# Reviewing a minibinder against a Hyphomicrobiales Hpt domain

The target was an Hpt domain-containing protein from Hyphomicrobiales, possibly a single domain of a longer chain.

Target sequence: MVAHLEIFEPPQCEQGKSPSSERPIDLVHLARQTSGDKETETEVLCLFARQARQCVNQICGTNHLTETKDLLAVVRTLRGSANSVGAFSVSRAAQYLETDPMDGQLHDALTDAVVDVENFIFGLAR

The site was a mostly helical surface, with hydrophobic side chains set among glutamines and bordered by acidic residues. An 85-residue minibinder met it mainly through its second helix.

Starting binder sequence: MGVEEVLDRLKAIVKKHRPQLKIPSIAGFIFMQFFIEYMKHGTLQAVVDYIEENEEKKKSYFKSPEFFEELLEDVKALAREAAAQ

Structure prediction before any mutation:
């Protein structure tokens, strides 16, 4: 159940400088959503990373959805979740995909945005 | 029951139980996971099965375990309604 928490070690808690929107997750926004509770922040990040990957798989993975209305439902839901956690690059990519949900380049852009979030959350150096 | 109605009904259930969460702002992530399970398997029973998996962790999101049971029962009732159609 918590295997991802084992491999997920947040950076040493050094937030002496203002967080910026340049990160895949706006940490100031996330802290407000979780009332600054670090355990909840970690849980929310892990939930979002898993959910975003599952959504990408439903949109363009091996067993992806084929009906446009179903794709749009998943994309809209992912956009809302991304906004809630502060993953604004994912939200923007999802927003573009809503206008042309079968576009392969937009699928790739969403996938790349989600990869950036996964890398950030799991602490992988580039 | 169509995907749009399922989305609306699951959203309403999670919204009903939002005040019962330790951190109400996670309601959206709870709803999102329910919807993902539904879209993956095509049934509301899959959502019920997901909720019952690892109940101890999921109960910990709620101010008390009775609130978790109330949410689970609401989803079960929805699953029964959908199966009757």
């Amino acid at each position: 159940m918590v295997a991802h928490l084992e491999i997920f070690e947040p950076p040493q808690c050094e937030q002496g400088k203002s967080p910026s929107s340049e990160r895949p997750i706006d940490l100031v926004h996330l802290a407000r959503q979780t009332s600054g509770d670090k355990e909840t922040e970690t849980e929310v990040l892990c939930l979002f990373a898993r959910q975003a990957r599952q959504c990408v798989n439903q949109i363009c993975g091996t067993n992806h959805l084929t009906e446009t209305k179903d794709l749009l439902a998943v994309v809209r839901t992912l956009r809302g979740s991304a906004n809630s956690v502060g993953a604004f690059s994912v939200s923007r990519a999802a927003q573009y995909l809503e206008t042309d949900p079968m576009d392969g380049q937009l699928h790739d852009a969403l996938t790349d945005a989600v990869v950036d979030v996964e890398n950030f959350i799991f602490g992988l150096a580039r | 029951m169509g995907v749009e109605e399922v989305l609306d009904r699951l959203k309403a259930i999670v919204k009903k139980h939002r005040p019962q969460l330790k951190i109400p702002s996670i309601a959206g992530f709870i709803f999102m996971q329910f919807f993902i399970e539904y879209m993956k398997h095509g049934t509301l029973q899959a959502v019920v099965d997901y909720i019952e998996e690892n109940e101890e962790k999921k109960k910990s999101y709620f101010k008390s375990p009775e609130f978790f049971e109330e949410l689970l029962e609401d989803v079960k009732a929805l699953a029964r309604e959908a199966a009757a159609q």

Along that helix, binder Phe29 lay against target Val44, Phe48, Ser84 and Val85, while binder Met32, Phe35, Ile36 and Met39 covered a stretch including target Gln51, Cys55, Val74 and Thr77. From the third helix, binder Lys57 and Tyr61 engaged target Glu43.

All structures and outcomes were computed rather than measured, with each shift in binding reflecting how a structure prediction model judged that candidate's interface. Each candidate was built from, and compared with, the best design so far, called the current lead.

## S25I

The first change was S25I, which was predicted to help binding greatly. Binder Ser25, in the second helix, had touched target Gln33 and hydrogen-bonded to its backbone. Isoleucine gave up that bond but kept the packing and extended it to target Val44 and Ser84, while binder Phe29 gained contact with target Leu47 and Gln51. A larger nonpolar side chain probably suited this edge of the hydrophobic patch. The candidate became the current lead.

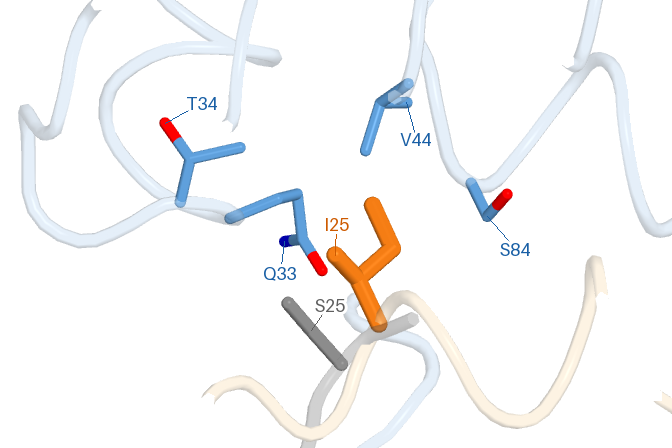
S25I beside target Gln33, Val44 and Ser84, with the old side chain in gray, the new one in orange and target residues in blue. Here and below, any dashes link polar atoms that lie close in one sampled model; the text goes by what most predictions agree on, which may be fewer bonds.

## F29K+Y61L

Per the model, F29K+Y61L probably impaired recognition severely. Binder Phe29 had rested on target Val44, Leu47, Phe48, Gln51 and Val85. The binder now docked differently, with Lys29 against target Thr34 and salt-bridged to Asp37. Binder Leu61 lost the tyrosine's hydrogen bond and packing with target Glu43. Either change could have contributed.

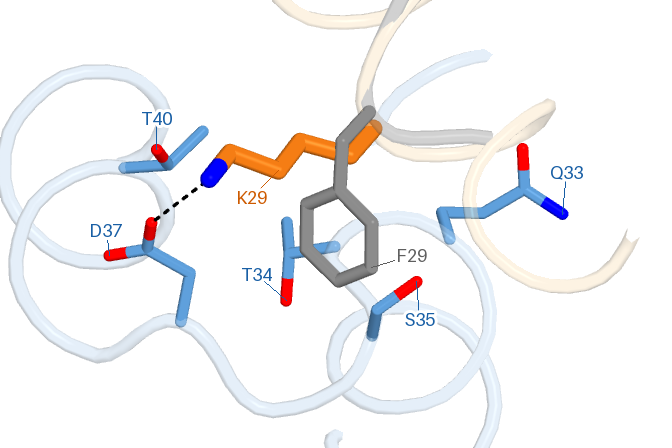
F29K near target Gln33, Thr34 and Asp37, with the old binder laid onto the new pose.

## F29E+M39V

The predicted binding verdict on F29E+M39V was much worse. The model could not place the binder reliably, leaving no new contacts to interpret. Glutamate plausibly suited the hydrophobic patch under binder Phe29 poorly, and valine may have been too short to follow binder Met39 to target Leu65 and Asp70.

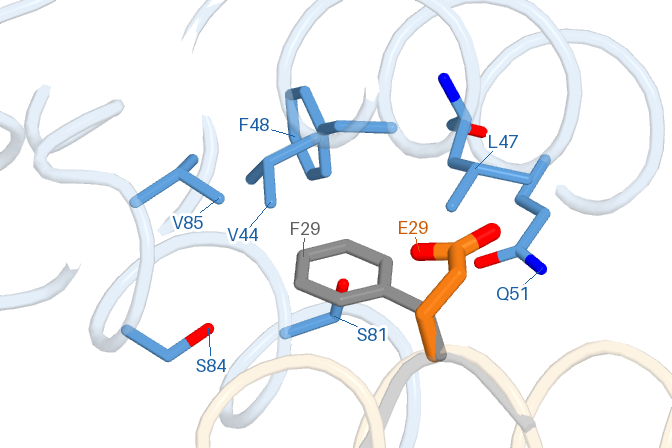
F29E laid onto the earlier pose, among target Val44, Leu47, Phe48 and Gln51.

## K15R+R18I

Next came K15R+R18I, which left predicted binding about the same. Neither Lys15 nor Arg18, in the binder's first helix, had held a consistent target contact. Arg15 reached target His4 without evident benefit, and Ile18 found no regular partner. Neither change was kept.

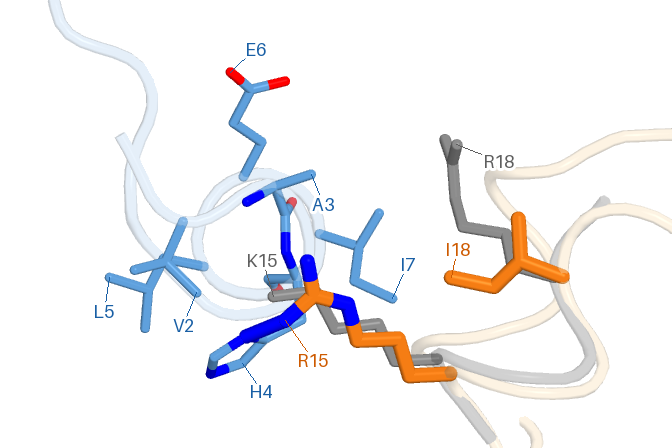
K15R+R18I beside the target segment from Val2 to Ile7.

## I23V+Q33Y+F35L+I36T

According to the model, I23V+Q33Y+F35L+I36T probably weakened recognition sharply. Binder Val23 still touched target Thr40, while binder Tyr33 traded a hydrogen bond to target Gln51 for packing on Leu47 and Gln51. Binder Leu35 no longer reached target Thr77, and binder Thr36 lay against target Gln54 and Gln58, having left Gln51 and Cys55. Thinner hydrophobic coverage from the second helix was a plausible cause, though no single change was isolated.

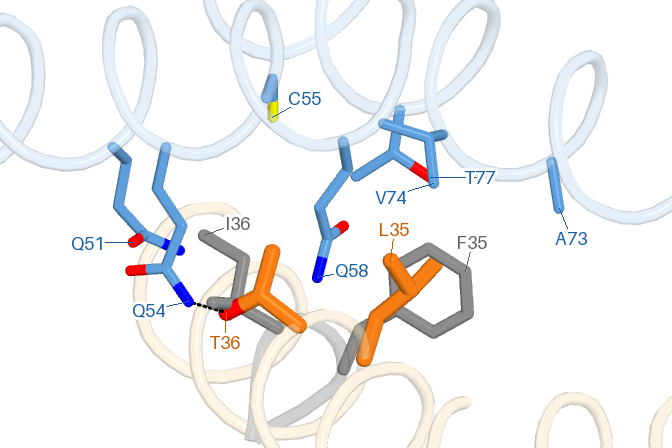
I36T+F35L with target Gln51, Gln54, Cys55, Ala73, Val74 and Thr77.

## V3T+I26L+F29K+M39I

For V3T+I26L+F29K+M39I, the computed verdict was a large loss of binding. No dependable arrangement of the complex emerged. Binder Val3 and Ile26 had only grazed the target, so the likelier causes were the charge at position 29 and the replacement of flexible Met39 with a branched side chain.

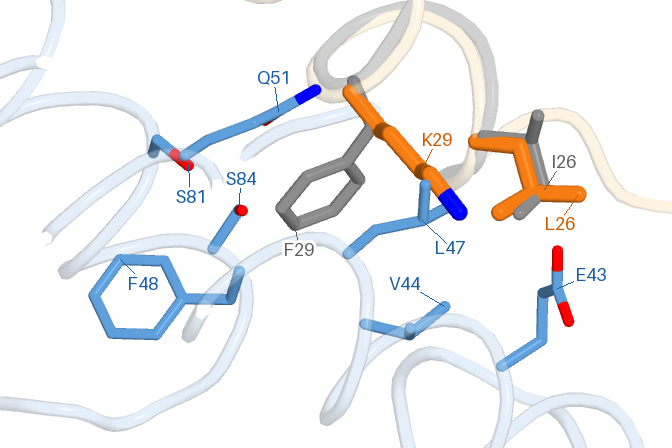
F29K+I26L laid onto the earlier pose, near target Val44, Leu47 and Phe48.

## L7V+R18Y+P19L+F29D

The next candidate, L7V+R18Y+P19L+F29D, was predicted to hurt binding badly. Its position on the target was uncertain. Binder Leu7, Arg18 and Pro19 had made little or no target contact, which pointed toward the short, charged Asp29, although effects on the first helix could not be excluded.

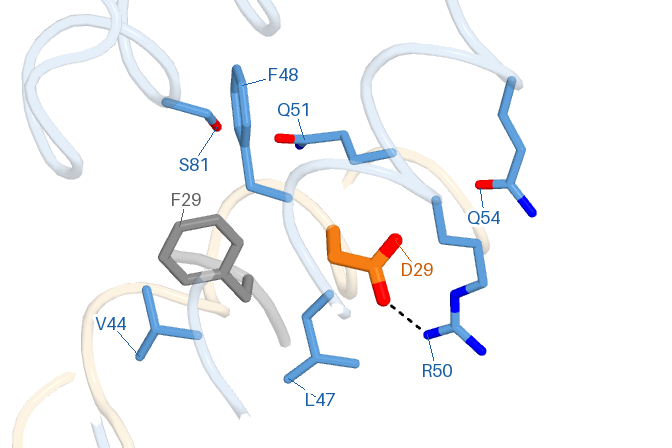
F29D with target Val44, Leu47, Phe48 and Gln51.

## F29K

Per the model, F29K alone probably impaired recognition severely. The binder again adopted a different pose, in which Lys29 packed on target Thr34 and Asp37, formed a salt bridge with Asp37, and shared a backbone hydrogen bond with target Gln33. This change was therefore enough for a large loss without Y61L. Burying a charge is costly, and the new salt bridge apparently could not replace the ring's hydrophobic packing.

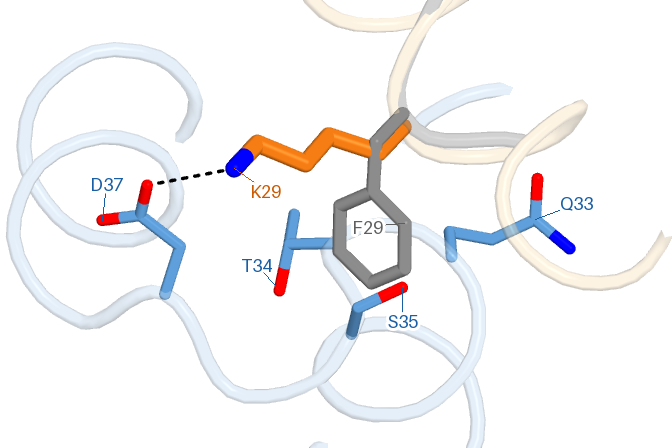
F29K beside target Gln33, Thr34, Ser35 and Asp37, with the old binder superimposed on the new pose.

## V3K+M39S

The verdict on V3K+M39S was far weaker predicted binding. The model found no convincing placement even though binder Phe29 remained. Serine may have removed binder Met39's support against target Leu65 and Asp70, but lysine replacing binder Val3, which had brushed that same aspartate, could also have been disruptive.

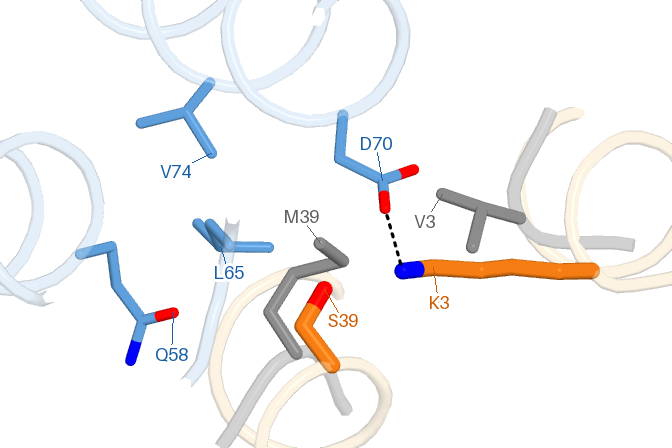
M39S+V3K with target Gln58, Leu65, Asp70 and Val74.

## I36H

Then came I36H, expected to hurt binding greatly. Binder Ile36 had packed against target Gln51, Gln54 and Cys55. Histidine kept only Gln54 of these and hydrogen-bonded to Gln58. Elsewhere, binder Gln33 lost its bond to target Gln51, and binder Tyr61 its packing on target Glu43. The polar ring seemed to fit less well than isoleucine, unsettling contacts beyond its own.

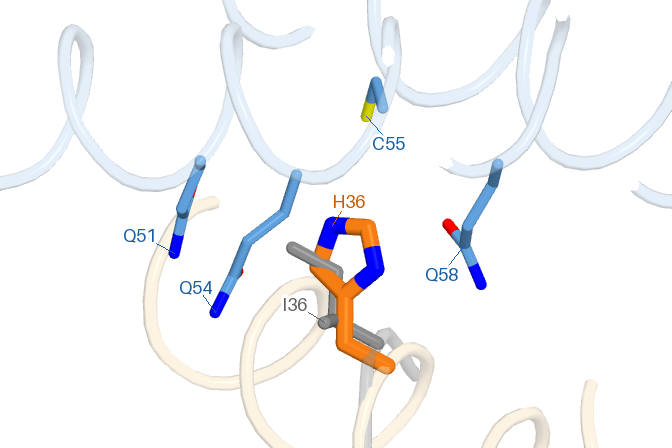
I36H against target Gln51, Gln54, Cys55 and Gln58.

## R18K+F29M+I36L+Y61L

In the model, R18K+F29M+I36L+Y61L probably damaged recognition heavily. There was no trustworthy pose, so contacts could not explain the loss. Binder positions 29 and 36 both stayed nonpolar, suggesting that side-chain shape, or the hydrogen bond from binder Tyr61 to target Glu43, also mattered.

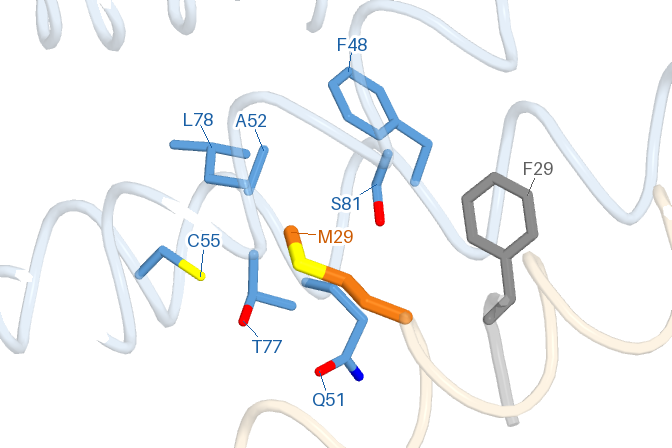
F29M with target Phe48, Gln51, Cys55 and Leu78.

## I25E+F29K

For I25E+F29K, the modelled binding verdict was much worse. Binder Lys29 again paired with target Asp37 in a different pose. Binder Glu25 gave up the isoleucine's packing on target Gln33, Val44 and Ser84 for a backbone hydrogen bond with Ser35. Both charged residues appeared to avoid the hydrophobic patch.

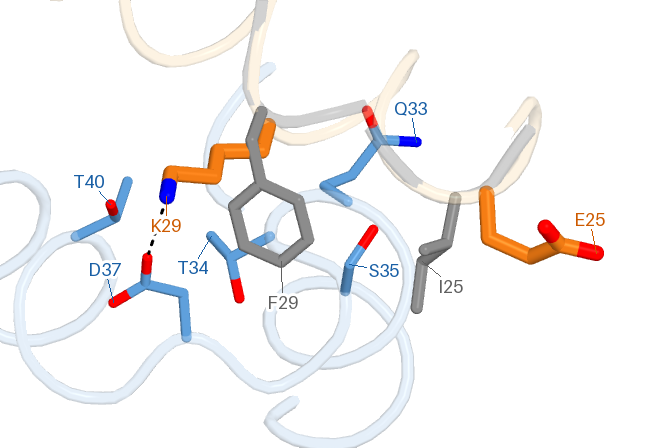
F29K+I25E near target Gln33, Ser35 and Asp37, with the old binder laid onto the new pose.

## K15R+R18P+I26E+F29E

The combination K15R+R18P+I26E+F29E was predicted to hurt binding severely. The binder could not be positioned with confidence. K15R had been tolerated earlier, so suspicion fell on the glutamates introduced near target Val44 and Leu47, and on a proline that could distort the binder's first helix.

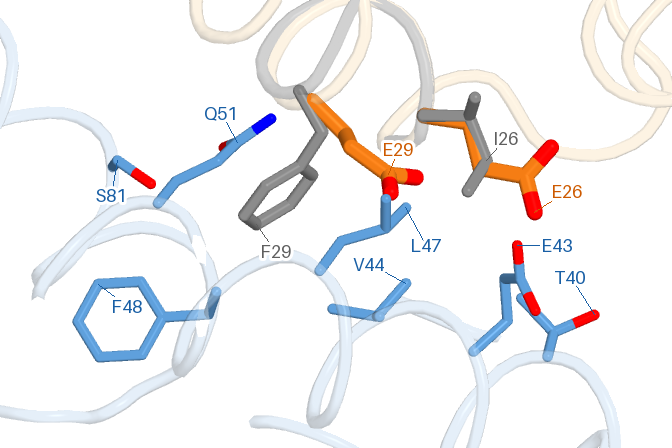
F29E+I26E laid onto the earlier pose, near target Glu43, Val44, Leu47 and Phe48.

## V3L+I23H

Per the model, V3L+I23H probably enhanced recognition. In the binder's loop, Ile23 had simply rested on target Thr40, whereas histidine also hydrogen-bonded to it and packed against Asp37. Binder Leu3 turned a glancing contact with target Asp70 into steady packing.

Binder Val14 and Phe31 gained contact with target Ile7, and binder Gln33 bonded to target Gln54. In exchange, binder Ile25, Phe31 and Met32 lost contact with target Ser84, Thr77 and Cys55, respectively. Histidine plausibly suited the polar rim, but the credit could not be divided. Both changes entered the current lead.

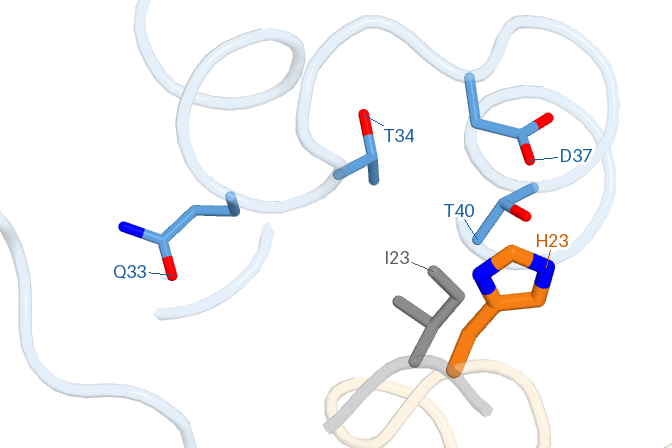
I23H beside target Gln33, Thr34, Asp37 and Thr40.

## H23S+G28L+Q33T+F35I

The computed verdict on H23S+G28L+Q33T+F35I was a steep fall in binding. Binder Ser23 only brushed target Thr40, and binder Ile35 scarcely reached target Thr77, where phenylalanine had also covered Ala73 and Val74. Binder Thr33 kept the bond to target Gln51 but not Gln54, and binder Leu28 made only marginal contacts. Although binder Leu3 gained target Lys69, binder Lys11, Val14 and Phe31 lost their packing on target Ile7. The damage appeared to be spread across the interface.

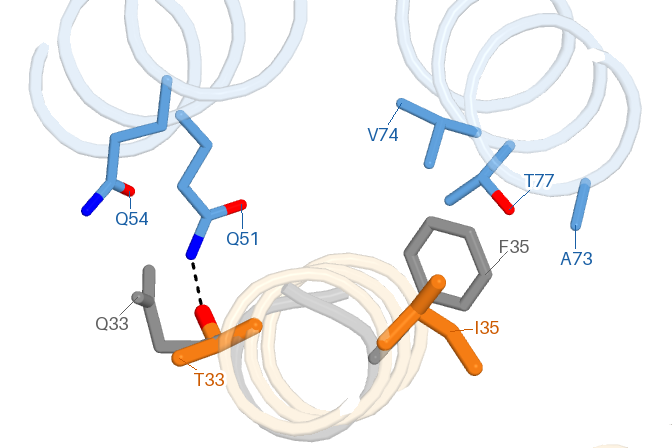
F35I+Q33T with target Gln51, Gln54, Ala73, Val74 and Thr77.

## K11E+F29L+F31Y+Q33D

Next was K11E+F29L+F31Y+Q33D, which was predicted to help binding. Binder Leu29 preserved the packing on target Val44, Leu47 and Phe48, though not on Phe8 or Gln51. Binder Asp33 kept a hydrogen bond to target Gln51 and exchanged the one to Gln54 for a salt bridge with Arg50.

Binder Glu11 bonded to the backbone of target Glu6 and Ile7, where lysine had bonded to Ala3. Binder Tyr31 added target Phe8 to its contact with Ile7, and binder Met32 gained target Ser81. Charge pairing beside a preserved hydrophobic contact may have explained the gain, but none of the changes was tested alone. All were carried into the current lead.

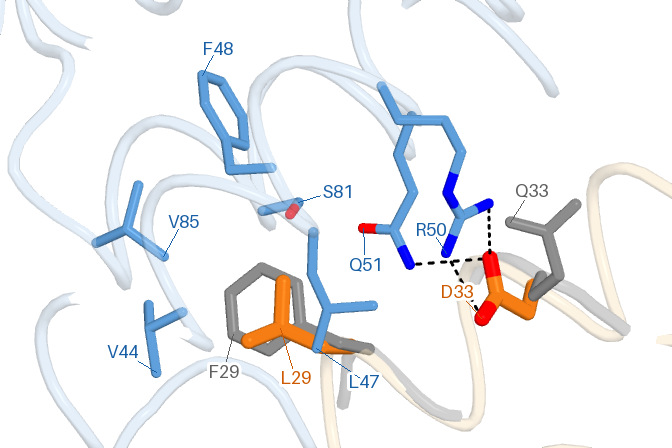
F29L+Q33D with target Val44, Leu47, Phe48, Arg50 and Gln51.

## L29R+D33H

By the model's account, L29R+D33H probably impaired recognition greatly. The pose shifted, with binder Arg29 still on target Val44 and Leu47 but leaving Phe48 and forming a salt bridge with Glu43. Binder His33 touched target Leu47 and lost the links to Arg50 and Gln51. The first helix gained contacts around target Leu65, Lys69 and Asp70, but binder His23 lost its hydrogen bonds to target Asp37 and Thr40. As with lysine, satisfying a charge at position 29 seemed to come at other contacts' expense.

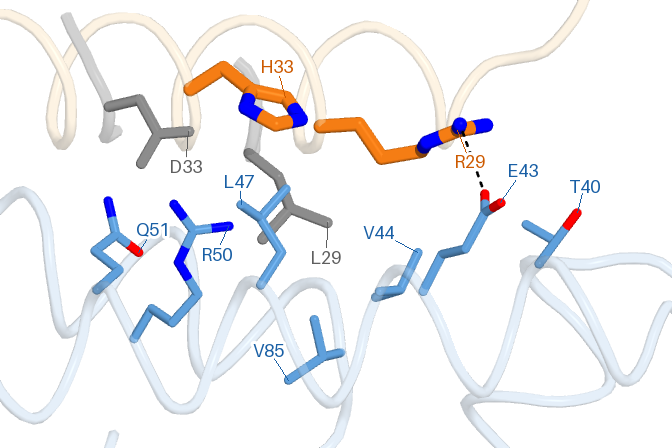
L29R+D33H with target Glu43, Val44, Leu47, Arg50 and Gln51.

## L29S+M32Y

The predicted binding verdict on L29S+M32Y was far worse. No reliable complex was obtained. Serine probably covered too little of the hydrophobic patch, while a rigid tyrosine may not have fitted where binder Met32 had lain among target Phe8, Gln51, Thr77 and Ser81.

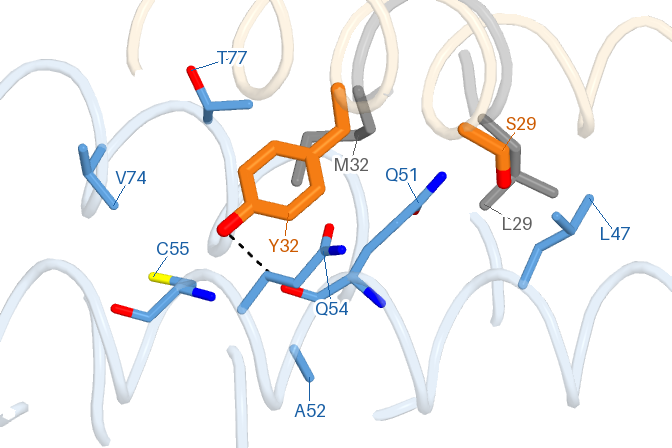
M32Y+L29S with target Leu47, Gln51, Cys55, Val74 and Thr77.

## The final design and what the target wanted

The best design carried V3L+K11E+I23H+S25I+F29L+F31Y+Q33D. It was predicted to bind far better than the starting binder, and its interface was modelled with confidence.

Final binder sequence: MGLEEVLDRLEAIVKKHRPQLKHPIIAGLIYMDFFIEYMKHGTLQAVVDYIEENEEKKKSYFKSPEFFEELLEDVKALAREAAAQ

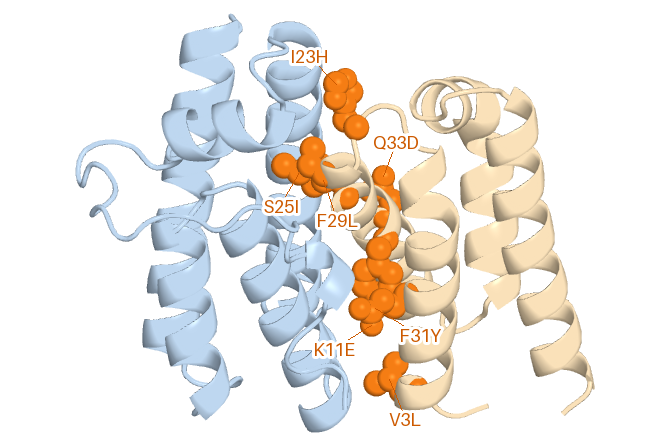
The final complex, with the target in pale blue, the binder in pale orange and side chains that differ from the start as orange spheres.

The predictions favored a largely hydrophobic face on the binder's second helix. Ile25, the only gain traced to a single change, sat with leucine or phenylalanine at position 29 over the patch around target Val44, Leu47 and Phe48. Flexible Met32 and Met39, aromatic Phe35 and branched Ile36 continued that face toward target Cys55, Val74 and Thr77. Every candidate replacing one of those four fared much worse, though only Ile36 was changed alone.

Around this core, the favored designs placed matching partners, none tested individually. Binder His23 hydrogen-bonded to target Asp37 and Thr40, binder Asp33 paired with target Arg50, and binder Lys57 and Tyr61 held target Glu43. Binder Glu11 and Tyr31 engaged the target segment around Ile7, and binder Leu3 packed against target Lys69 and Asp70.

Above all, the predictions argued against charge at binder position 29, where every charged variant came with a displaced or uncertain pose. They also discouraged polar residues at position 36 and, more tentatively, smaller side chains at positions 35 and 39. New hydrogen bonds and salt bridges accompanied gains only when the hydrophobic core stayed in place.